A helical minibinder against a Paenibacillus guanylate cyclase domain-containing protein

The surface covered on this target, a guanylate cyclase domain-containing protein from Paenibacillus, is formed by the start of the chain and nearby helices rich in nonpolar residues. A charged segment from later in the sequence borders it. A 75-residue minibinder lays two helices across this surface.

Target sequence: MYFPPLIRLGSYNINPFAIGLLDSWLAVQRQAVLSNLSPIRFSDQSDIDVELAIDMFSLSAQQDIGVLKAIYKCICPNCDGQNGKYNALSSLPKQDIICRYCGYNYSPNQRLDYVEIVFERCLEPSESVTSTRERDKFSNSGVINLGNAESLRVQDIIDKPNKARRHLLNNLDSRYEAAQ

Starting binder: MSLKEMIKDLKKYLKQLEEQLKKAEEELKNGGNSPKAKEYYEKLREMIVYARLQIQALEEKLEKEEKKKKKKKKN

The two are predicted to dock like this:
């Protein structure tokens, strides 16, 4: 186990085999992508169900586990350009922003279908991970469906809520986001 | 997380993997010869071997830290 706090996923009824796959997958991620991890990519590479993968990432970003941190990215509805990263949903711009790539004017907190959730690995693995043996565990390693392969959006969590994902929506629980 | 808590959690995790391995092994013996079933069994074995080695290394580290504390206290 490269990230022992992941064992706490078992208290949420996540099976130990899936926990082990996530542990190995996180350990083999290259430095360049450690702040841009996707549960959809994990699902594709591990053959874990995508809803289970989203739950595992969401739970791993809870304070009691703390292996991951959720990052909220503003995506331009007009050009798909990335217009900022935020550490919390409450940190999204309250005012309109202007896309730095195309000049499109929009409000990120009113377009949660264009707020992407990615994850950052917050811990170093407990042991060195240079073995190709760990990378060979993943059936789709290096192959990503690059079309409009879906990213996880805040709207996706709103549309399909569950207890494991609830903390990703902190400050939306009141339904009156403007009061914050 | 303390070394003691980490060792305890890893031992619990290892026991859960060993229970799953027993079930996977029984399935293979009962005619479950699919490549998927064999792959699942082999991945479980690798996870178990790694967890056992990690527990041993952490127990050795804990023992060394406790000896170092006892020496410091006597001086």
């Amino acid at each position: 186990m490269y990230f022992p706090p992941l064992i706490r996923l078992g208290s949420y009824n996540i099976n130990p085999f899936a926990i082990g796959l996530l542990d190995s997958w996180l350990a083999v991620q290259r430095q360049a992508v450690l702040s841009n991890l996707s549960p959809i990519r994990f699902s594709d590479q591990s053959d874990i169900d995508v809803e289970l993968a989203i739950d595992m990432f969401s739970l791993s970003a809870q304070q009691d586990i703390g292996v991951l941190k959720a990052i909220y990215k503003c995506i331009c509805p007009n050009c798909d350009g990335q217009n900022g990263k935020y550490n919390a949903l409450s940190s999204l711009p309250k005012q309109d922003i202007i896309c730095r790539y195309c000049g499109y004017n929009y409000s990120p907190n009113q377009r949660l279908d264009y707020v992407e959730i990615v994850f950052e690995r917050c811990l170093e693995p407990s042991e060195s991970v240079t073995s190709t043996r760990e990378r060979d565990k993943f059936s789709n390693s290096g192959v990503i469906n690059l079309g409009n392969a879906e990213s996880l959006r805040v709207q996706d969590i709103i549309d399909k809520p569950n207890k494991a994902r609830r903390h990703l929506l902190n400050n939306l629980d009141s339904r009156y986001e403007a009061a914050q | 997380m303390s070394l003691k808590e980490m060792i305890k959690d890893l031992k619990k995790y290892l026991k859960q993997l060993e229970e799953q391995l027993k079930k996977a092994e029984e399935e293979l013996k009962n005619g479950g010869n699919s490549p998927k079933a064999k792959e699942y069994y082999e991945k479980l074995r690798e996870m178990i071997v790694y967890a056992r080695l990690q527990i041993q290394a952490l127990e050795e580290k804990l023992e060394k830290e406790e000896k170092k504390k006892k020496k410091k206290k006597k001086n």

All structures and binding effects described here come from computation rather than measurement. Each round mutates the baseline, meaning the best design so far.

Round 1. The variant with Leu17→Trp, Leu44→Met and Gln54→Arg is predicted to bind far less strongly than the starting design. Originally, Leu17 in the binder's first helix rests on target Pro16, while in the second helix Leu44 meets target Phe17 and Gln54 hydrogen-bonds to the backbone of target Met1. The variant has no reliable placement. Bulkier side chains may crowd these contacts, but no single mutation can be blamed.

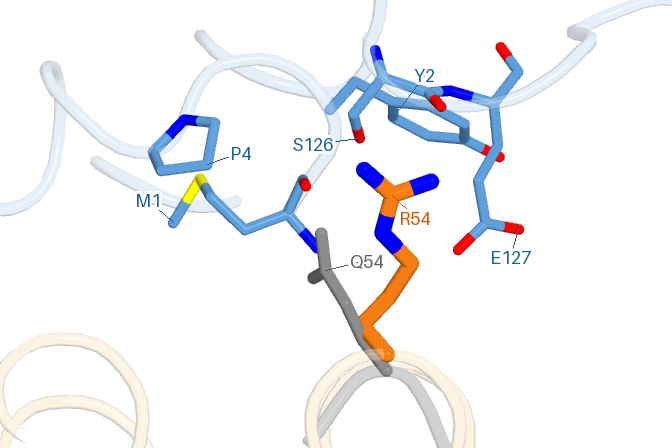
Gln54→Arg is overlaid on the baseline pose near target Met1 and Glu127, with the old side chain gray, the new one orange and target residues blue. These views use one predicted model apiece and draw its polar contacts as dashes; the text follows the consensus of the predictions, so the two can differ.

Round 2. Per the model, binding after Gln54→Lys moves downward from the baseline. The lysine forms a salt bridge with target Glu127 but gives up glutamine's packing and backbone hydrogen bond at target Met1. A neutral amide fitted against the chain's start seems worth more here than an added charge pair.

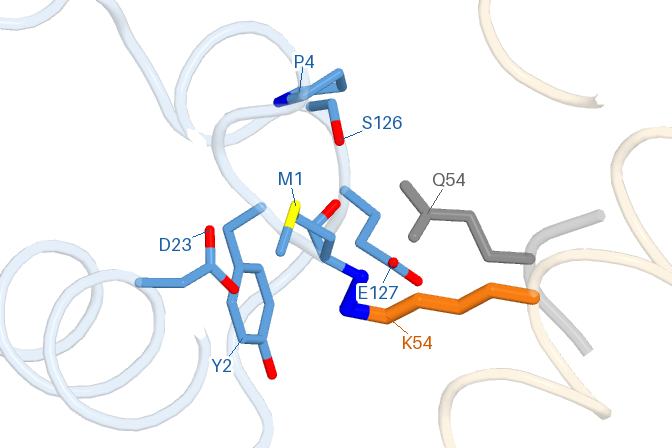
Gln54→Lys is shown with target Met1, Tyr2 and Glu127.

Round 3. For the Met47→Trp variant, we would expect binding far weaker than the baseline's. Met47, in the binder's second helix, lies over target Phe17, Gly20 and Leu21, and with tryptophan no dependable complex emerges. Glycine leaves a shallow hollow on a helix surface, and the fused rings may be too large for this one.

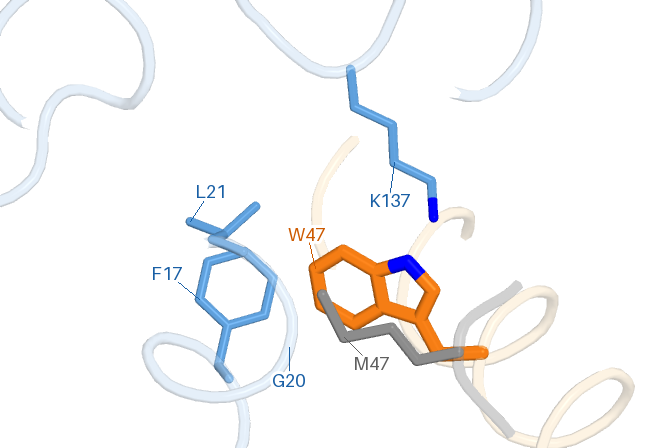
Met47→Trp is overlaid on the baseline pose beside target Phe17, Gly20 and Leu21.

Round 4. For Leu44→Phe, the model expects binding to fall sharply. The binder's leucine sits against target Phe17, whereas the variant cannot be placed with confidence. Aromatic rings often pair well, but this space probably suits a compact, branched side chain better.

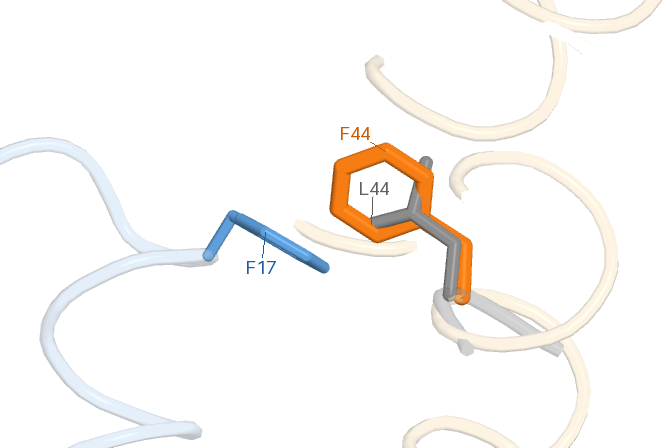
Leu44→Phe is overlaid on the baseline pose beside target Phe17.

Round 5. Introducing Met47→Ser into the binder greatly lowers its predicted affinity, and the bound arrangement becomes uncertain. Short, polar serine presumably cannot cover target Phe17, Gly20 and Leu21 as methionine does. Together with the tryptophan result, this suggests a need for nonpolar bulk within a size limit.

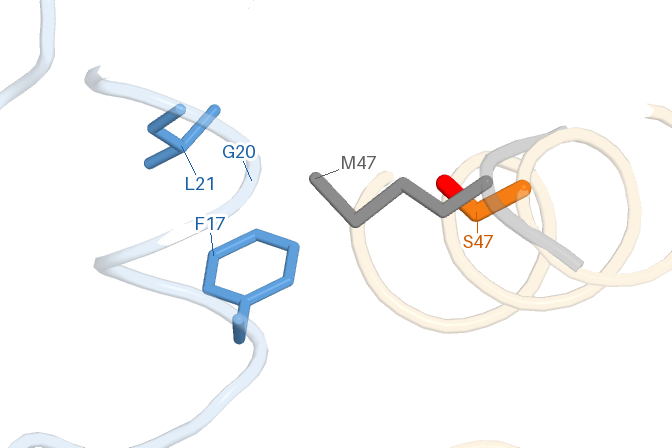
Met47→Ser is overlaid on the baseline pose near target Phe17, Gly20 and Leu21.

Round 6. Checked in silico, Tyr13→Glu looks like a major downgrade. From the binder's first helix, the tyrosine touches target Met1, Ile7, Pro16 and Ile19 and hydrogen-bonds to the backbone of Pro16 and Gly20. The variant finds no convincing pose, plausibly because glutamate removes the broad ring and brings a charge into nonpolar surroundings.

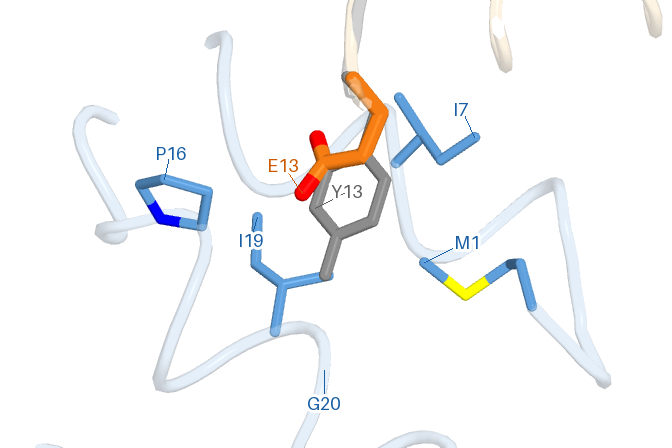
Tyr13→Glu is overlaid on the baseline pose among target Ile7, Pro16, Ile19 and Gly20.

Round 7. The variant with Met47→Phe, Tyr50→His and Gln56→Lys is predicted to bind far more strongly, and all three second-helix mutations enter the baseline. Phe47 covers target Phe17, Gly20 and Leu21 as methionine did, but with a rigid ring. His50 keeps tyrosine's contacts with target Met1 and Tyr2 and its hydrogen bond to Glu127, adding packing against Glu127 and a hydrogen bond to the Met1 backbone. Binder position 56 has no lasting contact before or after. Elsewhere, binder Gln20 gains a hydrogen bond to the backbone of target Phe17, while binder Lys43 comes near the like charge of target Lys137. A closer fit at 47, 50 or both is the likely cause, though their shares cannot be separated.

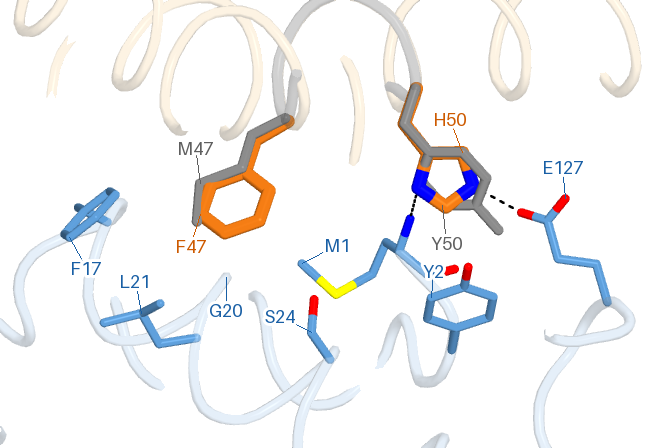
Met47→Phe and Tyr50→His are shown with target Met1, Tyr2, Phe17, Leu21 and Glu127.

Round 8. After Glu5→Gln, Leu10→Met and Glu46→Ile, modelled binding moves downward. In the binder's first helix, position 5 stays clear of the target, and Met10 touches target Met1 and Ile7 as leucine did. In the second, Ile46 removes a negative charge near target Glu134 but only grazes Lys137. Binder Lys43 and Phe47 gain contacts with that lysine, while binder Asp9 loses target Ile7. These mixed changes do not clearly explain the decline.

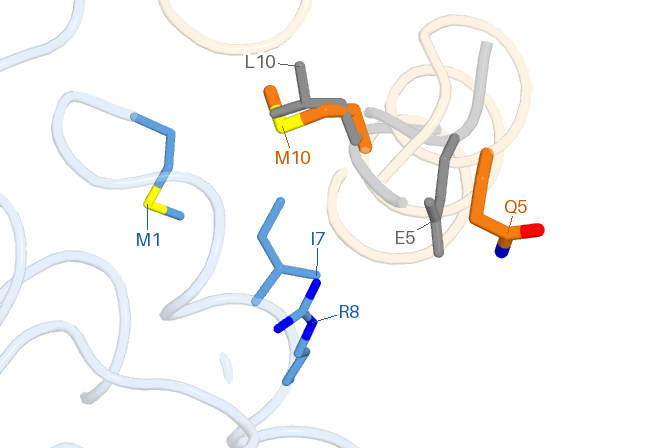
Leu10→Met and Glu5→Gln are shown with target Met1, Ile7 and Arg8.

Round 9. With Met6→Gln, Leu10→Phe and Phe47→Tyr, we would expect binding much weaker than the baseline's. Binder position 6 loses its hold on target Pro4, which the larger Phe10 now reaches. Tyr47 keeps target Phe17 and Gly20 but loses Leu21, and binder Tyr13 and Gln20 each lose a hydrogen bond to the target backbone. Added polarity at two nonpolar contacts may be responsible, as may crowding at position 10.

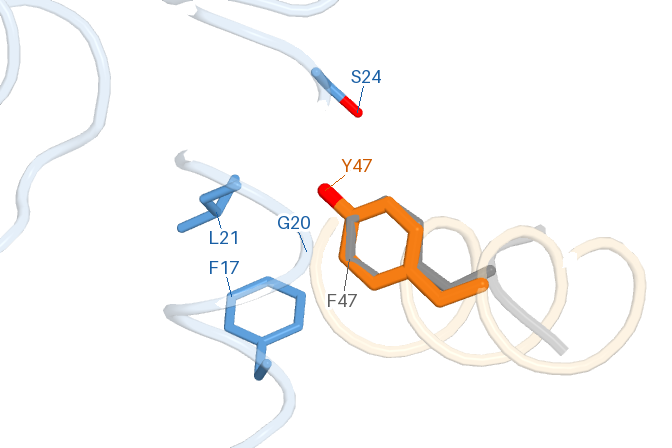
Phe47→Tyr is shown with target Phe17, Gly20, Leu21 and Ser24.

Round 10. For Leu10→Tyr, Tyr40→Leu and Lys43→Ser, the model expects a steep fall in binding. Tyr10 extends to target Pro4, and binder positions 40 and 43 still meet target Phe17. Serine, however, lacks lysine's contact with target Leu21 and its salt bridge to Glu134. Binder Tyr13, Gln20 and His50 each lose a hydrogen bond, although binder Glu46 gains a salt bridge to target Arg133. Either the shortened residue 43 or another ring at 10 could be unsettling the interface.

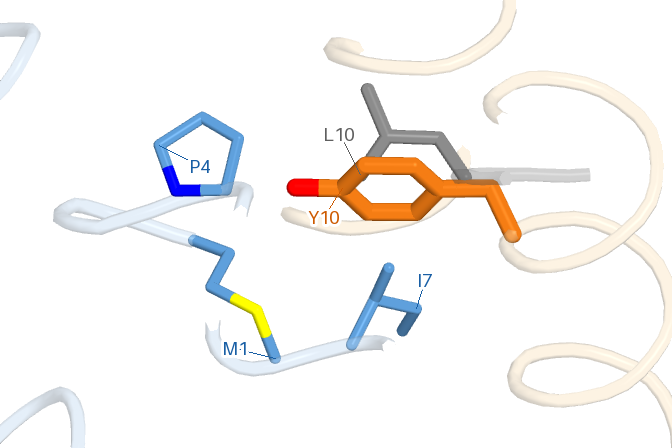
Leu10→Tyr is shown with target Met1, Pro4 and Ile7.

Round 11. Introducing Tyr13→Asp, Phe47→Leu and His50→Gln sharply lowers the computed affinity and leaves no trustworthy pose. The binder loses the rings that lay against target Pro16, Phe17 and Tyr2, respectively. Aspartate at 13 echoes the glutamate of round 6 and might suffice to explain the loss, so little can be concluded about the other two mutations.

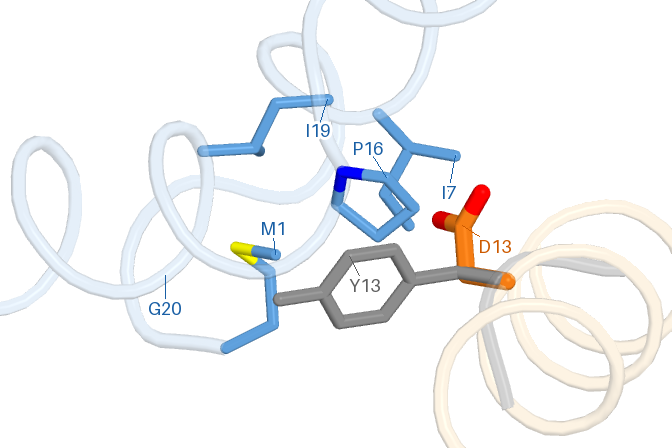
Tyr13→Asp is overlaid on the baseline pose among target Ile7, Pro16, Ile19 and Gly20.

Round 12. Tested computationally, Glu46→Asp looks like an upgrade, and it joins the baseline. The binder's glutamate sat near the like charge of target Glu134 without a salt bridge. Aspartate, one carbon shorter, remains near Glu134 but pairs with target Arg133 and Lys137. Binder Lys43 and Phe47 also settle against Lys137, the former hydrogen-bonding to its backbone. Those secondary contacts appear in round 8 without a net benefit, which points to the salt bridges as the likelier source of the gain.

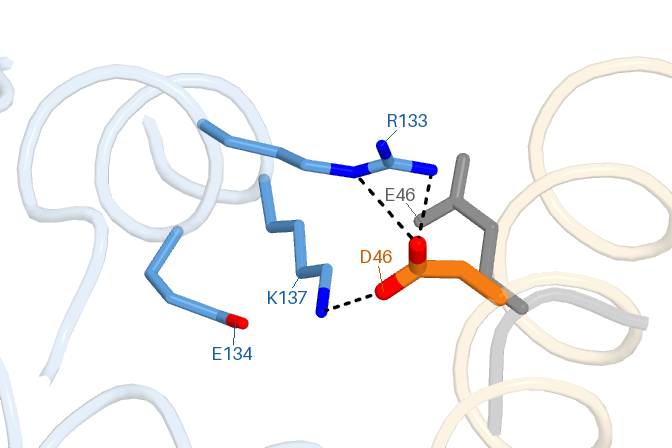
Glu46→Asp is shown with target Arg133, Glu134 and Lys137.

Round 13. The variant with Asp9→Leu, Gln16→Gly and Tyr40→Arg is predicted to bind about as strongly as the baseline, which stays unchanged. Leu9 still touches target Ile7 and Arg40 still meets target Phe17, while Gly16 only brushes target Pro16. Binder Tyr13 loses both hydrogen bonds to the target backbone, but binder Met1 and Met6 gain contacts with target Arg8 and Ile7, respectively. The mutated positions appear tolerant, although gains and losses may cancel.

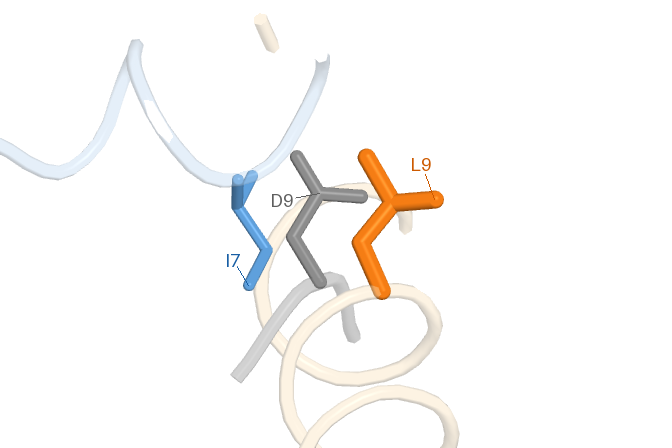
Asp9→Leu is shown with target Ile7.

Round 14. Per the model, binding after Glu39→Lys moves neither up nor down, and the mutation is not kept. Neither side chain at this second-helix position engages the target steadily, which probably explains why reversing the charge matters little.

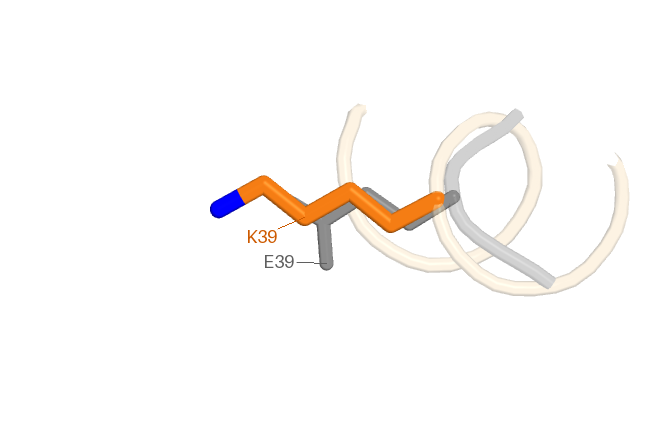
Glu39→Lys is shown with no target residue close enough to draw.

Round 15. For the Lys43→Leu variant, binding is expected to be far weaker than the baseline's. The binder's lysine lies along target Phe17 and Lys137 and hydrogen-bonds to the latter's backbone. With leucine, the model cannot settle on a complex. Leucine offers nonpolar surface but has neither the reach nor the polar tip that this position seems to need.

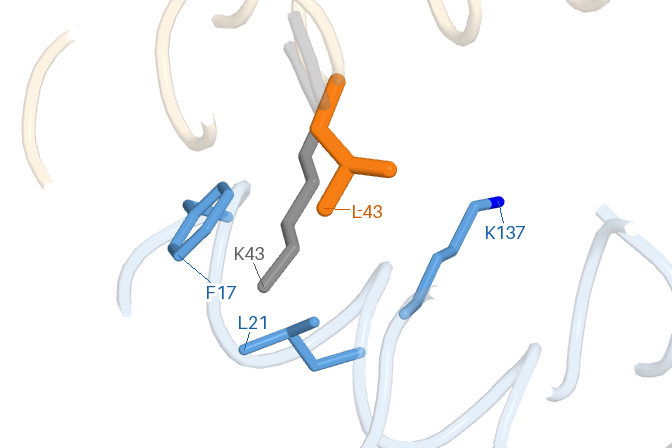
Lys43→Leu is overlaid on the baseline pose near target Phe17, Leu21 and Lys137.

Round 16. For Met6→Phe, the model expects binding to fall a long way. Early in the binder's first helix, methionine rests on target Pro4, but the variant's placement is unresolved. A flexible chain may adapt to this spot where a rigid ring cannot.

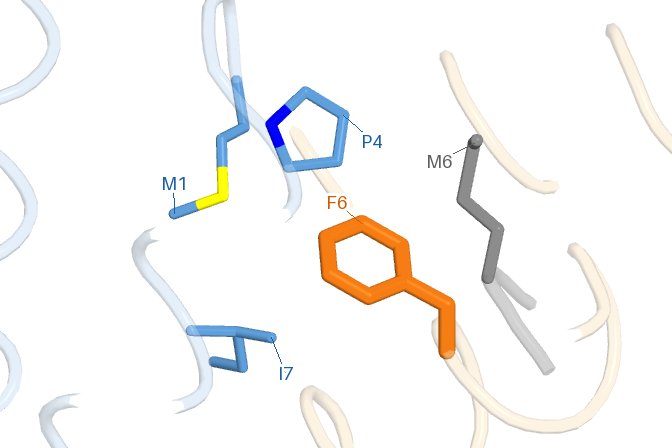
Met6→Phe is shown with target Met1, Pro4 and Ile7.

Round 17. Introducing Glu27→Arg leaves the predicted affinity about the same, and the baseline stands. This first-helix position makes no persistent target contact with either residue, so its charge appears unimportant to recognition.

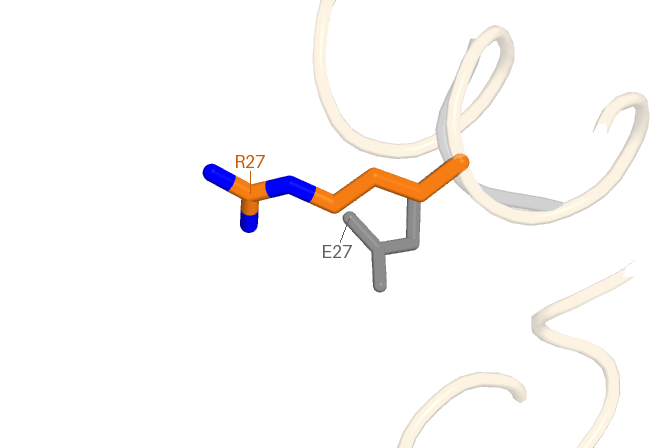
Glu27→Arg is shown with no target residue near enough to include.

The best design overall carries Glu46→Asp, Met47→Phe, Tyr50→His and Gln56→Lys, and it is predicted to bind far more strongly than the start.

Final binder: MSLKEMIKDLKKYLKQLEEQLKKAEEELKNGGNSPKAKEYYEKLRDFIVHARLQIKALEEKLEKEEKKKKKKKKN

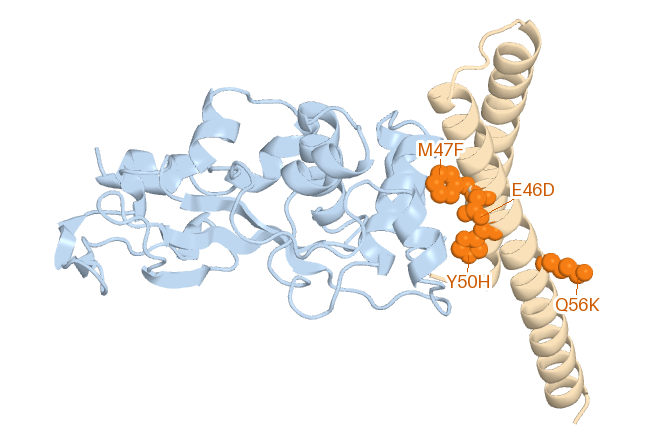
The final complex shows the target in pale blue and the binder in pale orange, with side chains that differ from the start as orange spheres.

The predictions favor a binder that covers the target's nonpolar patch with closely sized side chains. Binder Tyr13 supplies a ring among target Met1, Ile7, Pro16 and Ile19, and Phe47 spans target Phe17, Gly20 and Leu21. Compact Leu44 and flexible Met6 support them. At the edges, the favored binder uses His50 and Gln54 for hydrogen bonds around target Met1 and Glu127, long Lys43 to reach the backbone of target Lys137, and short, acidic Asp46 to pair with target Arg133 and Lys137.

The predictions disfavor an acid at binder position 13, tryptophan or serine at 47, phenylalanine at 6 or 44, leucine at 43 and lysine at 54. Rings at 10 are suspect, though tested only alongside other mutations. Charge reversals at 27 and 39, which lack steady target contact, make little predicted difference.